# Side-chain preferences in a minibinder against TonB

The target is the energy transducer TonB from Prolixibacteraceae.

Target sequence: MKSKIWLLFLAVLMMPVAASAQEERKKDEGGAYFVVDEMPEFPGGNETLRSFLLENVNYPEEAKKDSITGKVFVSFVVDEAGKVIQIKIEKGVDPLLDQEALRVVGLMPTWKPGKENGEVVKVRFNLPVNFALD

Starting minibinder: MKFKLKDFKVLSIKKEGLFQSVLLYWKKDGTSYYFNINQYYDKKRGKYDMWVFVFILKNGKLISYPYGFPDIPDEYKELVKKARKKYLK

Structure prediction before any mutation:
């Protein structure tokens, strides 16, 4: 009548297809993921990342004089070795602020790389660099 | 188009000191929508600093839209406010 062997065979076939399809849609065209099981981590975590930005950003004097403020969104890839590569402006504010944001992101140490299904992978990150005056 | 919190799965919630983050996911008509809602308590200013990443995956193509709050598109504001209230506070 049944079908224990039959049912086991069907169950195996059904599950991997859904997971595989969703996993493939997490990458950009360059093969970098944007959402992974384990996101990359700045050494010391998010609080240290924020401190790094606060300590290393130099507010350009001409931008300060003109009261130019805002969030510069910088895009970069954390590669399989944890290196910060492919740094670019995703959404800018002003050339002076944008150049300073690029400089500071370029100073970043090696990150803990991201993982998907237990494998280290490239992950594209988007990070706000906030320029604010009181 | 309206984005309603009840349609989204929560993929992650992360709370690390003053940082708080939630990642929401919804698939509709072959399009995948990811909302990553972030906030940080700025002790110096006594208020939260907020930013949102919207990722849209359609036909194998990913488009990313970063937003600083409050200049996020009106169609996202209700979702972001409700998600923040439910998951980040």

All structures and outcomes described here are computational predictions, and none rests on a binding measurement.

## The binder's fourth and fifth strands

The first trial is Ser64Ile, in the binder's fifth strand, where the serine hydrogen-bonds to target Asn126. The predicted effect is positive, and the variant becomes the current lead. The isoleucine only grazes target Glu90, Arg124 and Asn126, but the pose shifts and binder Phe53 now rests against target Leu127. The benefit may come from this reseating rather than from the isoleucine's own contacts.

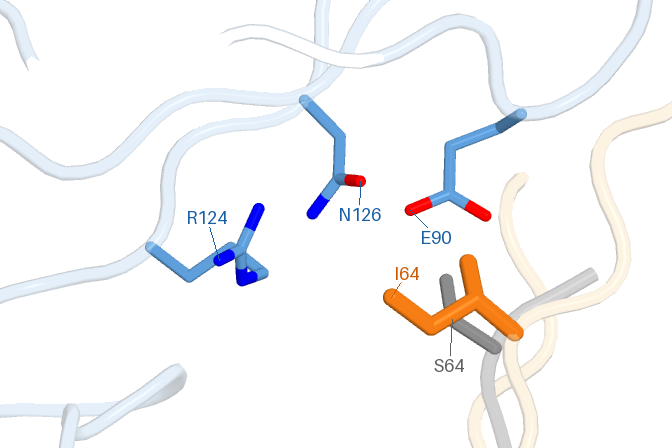
Ser64Ile beside target Glu90, Arg124 and Asn126, with the old side chain in gray, the new one in orange and target residues in blue. Here and below, any dashes link polar atoms that lie close in one sampled model; the discussion ignores those that don't recur across predictions.

Phe55Leu changes a fourth-strand ring that lies against target Phe34 and Asn126. It underperforms the current lead in silico. Leucine scarcely reaches Phe34, and although some contacts form elsewhere, others lapse, including those of binder Tyr34 with target Phe34 and binder Phe53 with target Leu127. A broad ring probably fills this space better than a smaller, branched side chain.

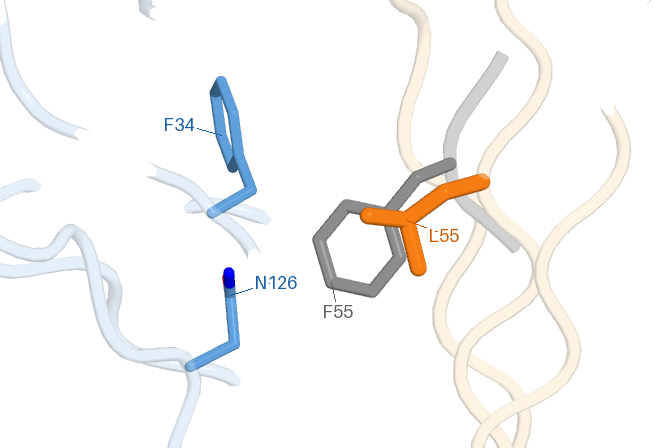
Phe55Leu with target Phe34 and Asn126.

On the same strand, Asp49Tyr replaces the binder's salt-bridge partner for target Lys71. The predicted loss is large, and the complex cannot be placed with confidence. Removing the charge, adding a bulky ring, or both could be responsible.

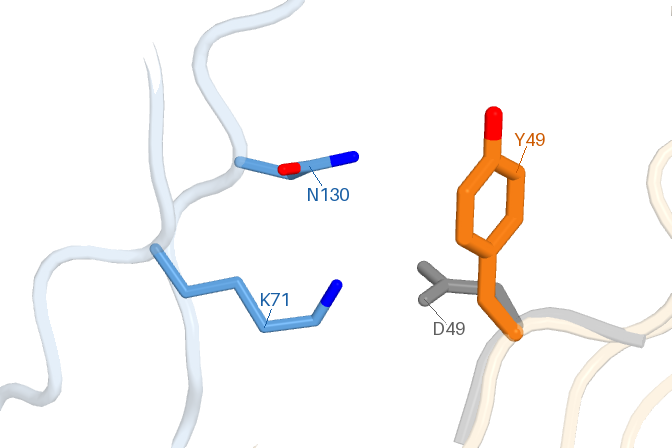
Asp49Tyr, overlaid on the earlier design's pose, with target Lys71 and Asn130.

## The target's helix and early loop residues

Binder Tyr40, in the third strand, lies against the helical target residues Glu47 and Arg50 and hydrogen-bonds to both. Tyr40Phe, which removes only the hydroxyl, gives a predicted loss. The ring stays against Arg50, but both hydrogen bonds and the packing with Glu47 disappear. The hydroxyl appears to be what suits tyrosine to this charged patch.

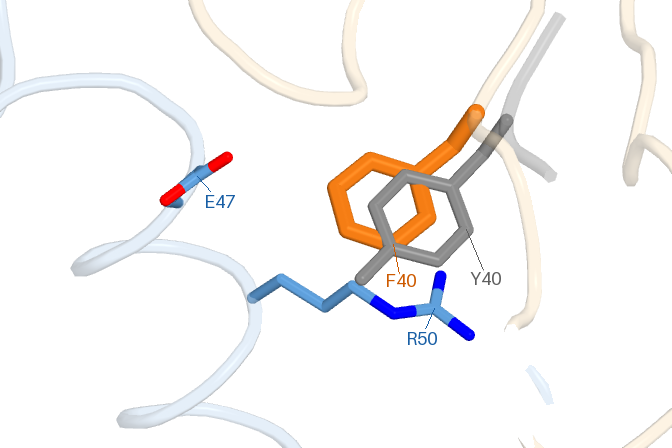
Tyr40Phe with target Glu47 and Arg50.

Lys27Leu alters a second-strand binder residue with no persistent target contact in the current lead. The predicted effect is negative. Leucine finds no partner either. Elsewhere, binder Leu57 meets target Lys26, while binder Phe53 and Leu62 part from target Leu127 and Asp28, respectively. These indirect changes offer no clear explanation.

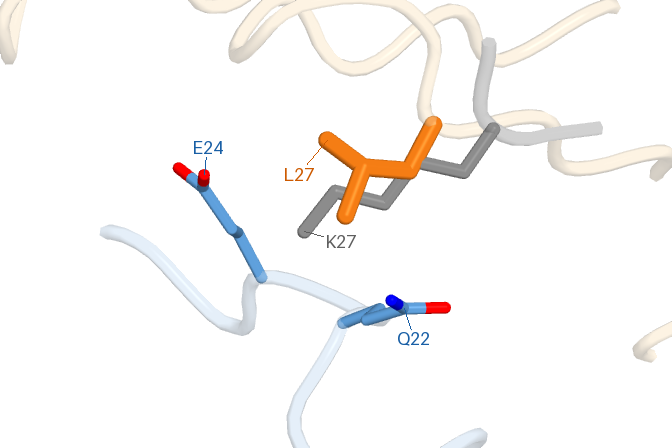
Lys27Leu with target Gln22 and Glu24.

Phe55His returns to the binder ring that contacts target Phe34 and Asn126. This variant underperforms by a wide margin in silico and yields no reliable pose. Taken with the leucine result, it suggests that the site needs both size and hydrophobicity, since a smaller, polar ring is no substitute.

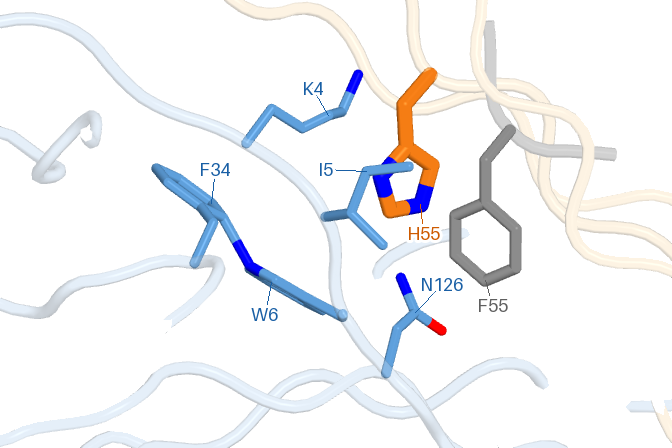
Phe55His with target Lys4, Ile5, Trp6, Phe34 and Asn126.

In the binder's second strand, Phe19Thr changes a residue that rests on Asn126's distant counterpart in the target helix, Asn46. A large predicted loss follows, with the binding arrangement left uncertain. Threonine is probably too small to cover Asn46 as the ring does, a reminder that polar residues can also be packing partners.

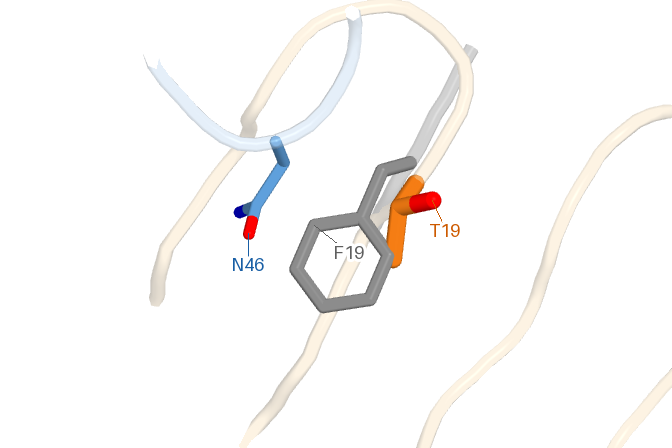
Phe19Thr, overlaid on the earlier design's pose, with target Asn46.

Leu62Glu falls in the fifth strand, where the binder's leucine contacts target Asp28 and Phe34. The predicted effect is strongly negative, and no dependable pose emerges. A carboxylate would plausibly be repelled by Asp28 and make a poor neighbour for the nonpolar face of Phe34.

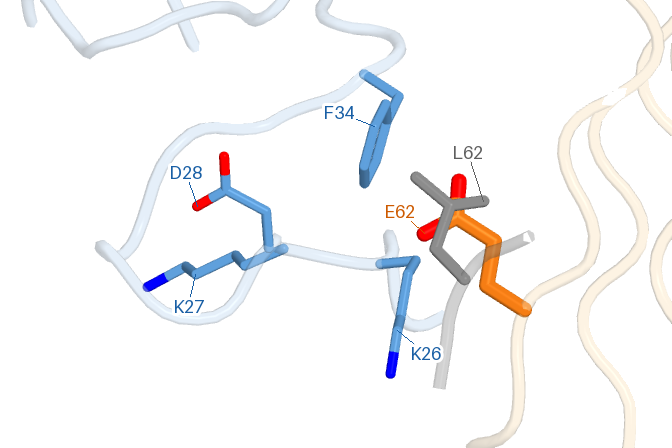
Leu62Glu with target Lys26, Lys27, Asp28 and Phe34.

Binder Leu23, in the second strand, sits against target Val35. Leu23Asp brings a large predicted loss, again without a well-defined complex. Burying a charge against valine is a likely cost, because the group gives up water and receives no polar partner in return.

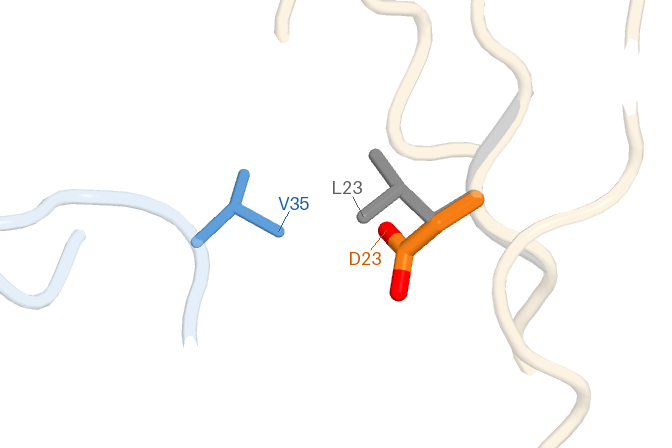
Leu23Asp, overlaid on the earlier design's pose, with target Val35.

## The target's strands and the margins of the interface

Pro66Tyr replaces a fifth-strand binder residue nestled against target Phe73 and Lys91. The variant falls far short of the current lead in silico, and its placement is unresolved. Tyrosine may be too large for the site, or proline's constraint on the backbone may matter.

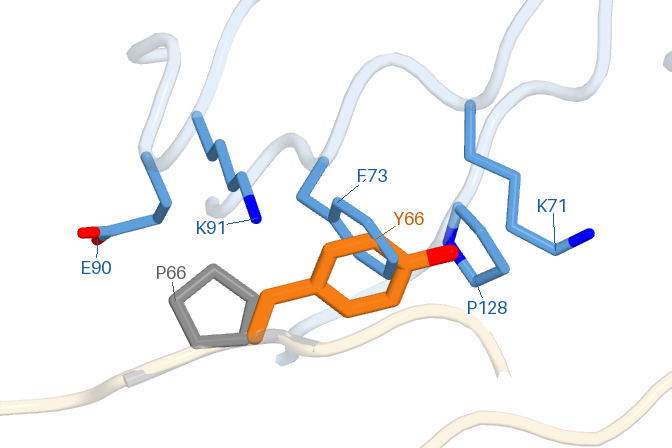
Pro66Tyr, overlaid on the earlier design's pose, with target Lys71, Phe73, Glu90, Lys91 and Pro128.

Arg45Met lies in a binder loop. The arginine forms a salt bridge with target Asp134 in the starting design, but in the current lead it only brushes Ala132, Leu133 and Asp134. The result is a predicted gain, and the mutation is carried forward. Methionine makes no lasting target contact, while binder Tyr25 comes to rest on target Glu24. The arginine seems dispensable in this pose, though the local contacts do not explain the gain.

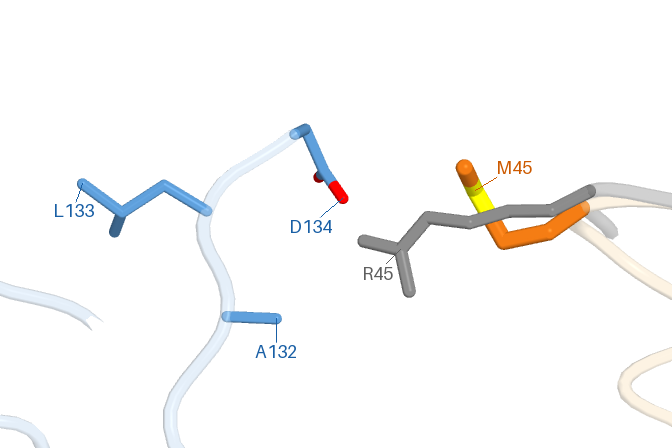
Arg45Met with target Ala132, Leu133 and Asp134.

Leu23Glu revisits the binder's contact with target Val35. The predicted effect is strongly negative. Glutamate forms a salt bridge with target Lys26 in place of the packing on Val35. Binder Leu62 and Ile64 pick up contacts, but binder Glu16 loses its packing and backbone hydrogen bond at target Asn46, and binder Tyr34 leaves target Phe34. Both acidic substitutions thus point to a need for nonpolar contact at Val35, which a new ion pair does not appear to replace.

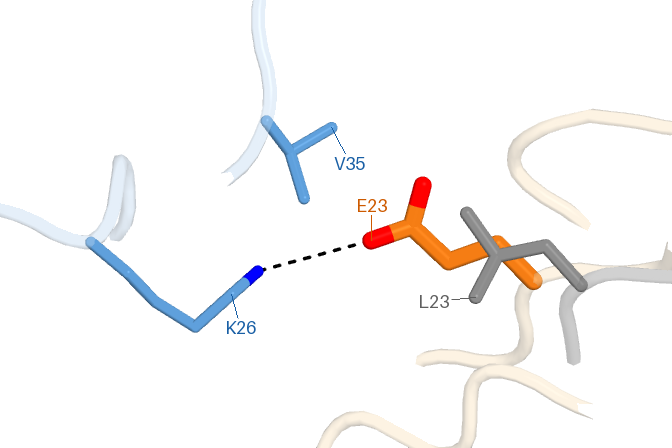
Leu23Glu with target Lys26 and Val35.

Gly68Asp adds a side chain in the binder's fifth strand, where glycine only skims target Phe73. It outperforms the current lead in silico and takes its place. The aspartate fits against target Lys71 and Phe73 and forms a salt bridge with that lysine, while binder Asp71 gains another with target Lys91. The likely advantage is that this charge meets a complementary partner without displacing a hydrophobic side chain.

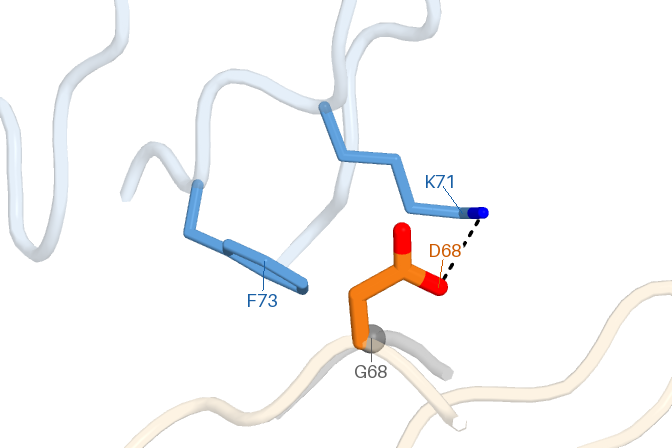
Gly68Asp with target Lys71 and Phe73.

Leu18Tyr changes a binder loop residue in marginal contact with target Glu47. The predicted effect is neutral, so leucine stays. The variant has a backbone hydrogen bond to Glu47, as the starting design does with leucine, which suggests that the ring itself adds little.

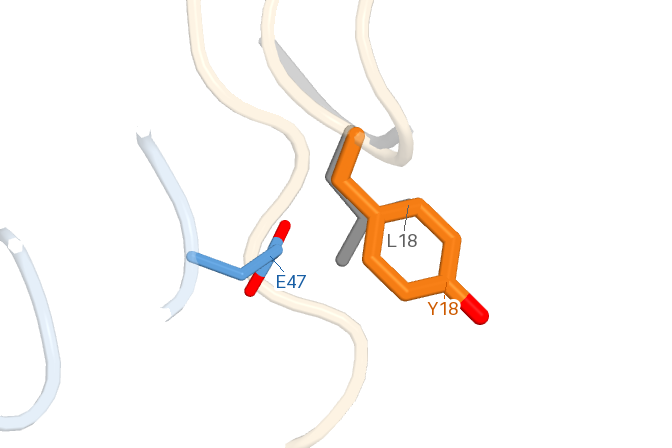
Leu18Tyr with target Glu47.

Pro66Phe replaces the binder proline, which now contacts target Phe73, Glu90 and Lys91. The predicted loss is large. Phenylalanine keeps those partners, reaches target Asn126 and has a backbone hydrogen bond to Lys91. However, binder Tyr40, Phe53 and Phe55 lose their packing on target Glu47, Leu127 and Asn126, respectively. With tyrosine also disfavored, a large ring here probably unsettles the wider interface, whatever it gains locally.

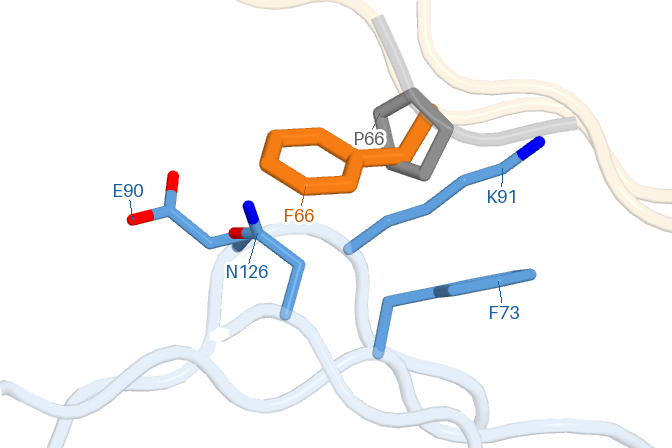
Pro66Phe with target Phe73, Glu90, Lys91 and Asn126.

Lys61Met affects a fifth-strand binder residue that lightly touches target Glu29. It underperforms in silico. Methionine keeps the same faint contact, so packing does not account for the difference, although a loose attraction between lysine and glutamate may be lost.

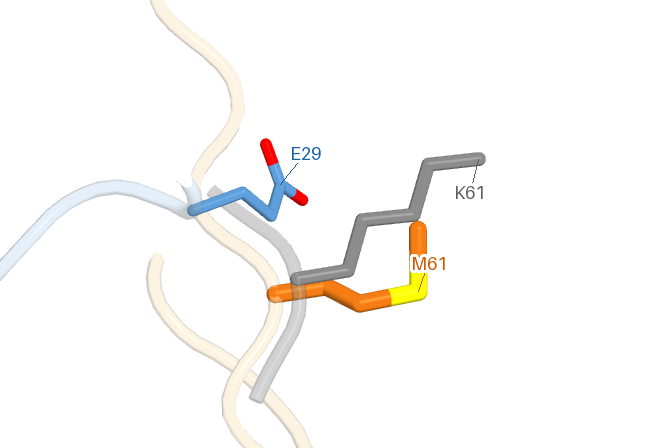
Lys61Met with target Glu29.

Asp68Glu lengthens the binder side chain that pairs with target Lys71 and rests against Phe73. The outcome is a predicted loss. The salt bridge and packing with Lys71 survive, but the Phe73 contact goes, as does the bridge from binder Asp71 to target Lys91. Length seems to matter as well as charge, with aspartate fitting better than either glycine or glutamate.

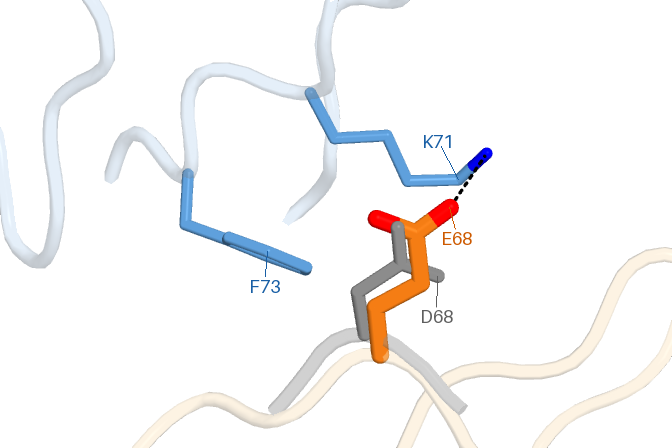
Asp68Glu with target Lys71 and Phe73.

Trp51Ser changes the binder's fourth-strand tryptophan, which covers target Phe73 and Pro128. The predicted effect is strongly negative. Serine hardly reaches these residues or target Lys71. Binder Met50 gains a backbone hydrogen bond to Lys71, but binder Tyr40, Phe53 and Pro66 lose packing on target Glu47, Leu127 and Glu90, respectively. The large ring probably both covers a nonpolar patch and steadies the overall pose.

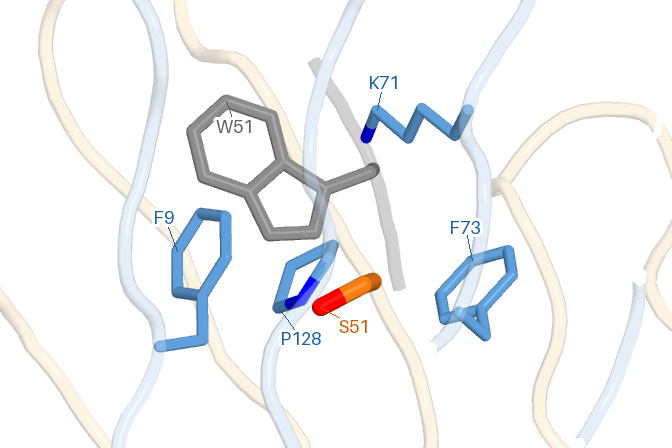
Trp51Ser with target Phe9, Lys71, Phe73 and Pro128.

## The interface as a whole

The best design carries Arg45Met/Ser64Ile/Gly68Asp. It far outperforms the starting design in silico, and its interface is predicted with confidence.

Final minibinder: MKFKLKDFKVLSIKKEGLFQSVLLYWKKDGTSYYFNINQYYDKKMGKYDMWVFVFILKNGKLIIYPYDFPDIPDEYKELVKKARKKYLK

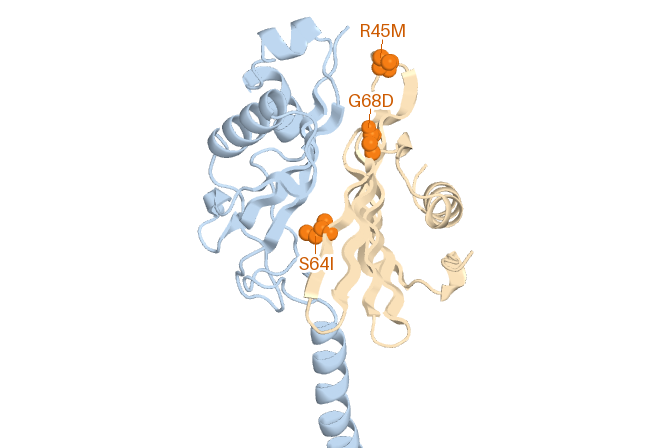
The final complex, with the target in pale blue, the binder in pale orange and side chains that differ from the start as orange spheres.

The predictions favor a binder that covers the target's nonpolar patches with closely matched side chains. Around target Phe73 and Pro128, this means a large ring at binder position 51 and a compact proline at 66, alongside Phe53, which is not itself varied. Target Phe34 and Val35 call for phenylalanine at binder position 55 and leucines at 23 and 62. Isoleucine is preferred to serine at 64, where it lies against target Glu90 in the final model. On the target's helix, the favored partners are binder Phe19 against Asn46 and binder Tyr40, with its hydroxyl, against Glu47 and Arg50.

Charge is favored where it has a well-placed partner, above all with aspartates at binder positions 49 and 68 facing target Lys71. At the binder's margins, methionine is preferred to arginine at 45, and lysine is best kept at 27 and 61, for less certain reasons. The predictions argue against acids at 23 or 62, smaller side chains at 19, 51 or 55, bulky rings at 49 or 66, and a longer acid at 68. An added contact is not expected to help when it costs established packing elsewhere.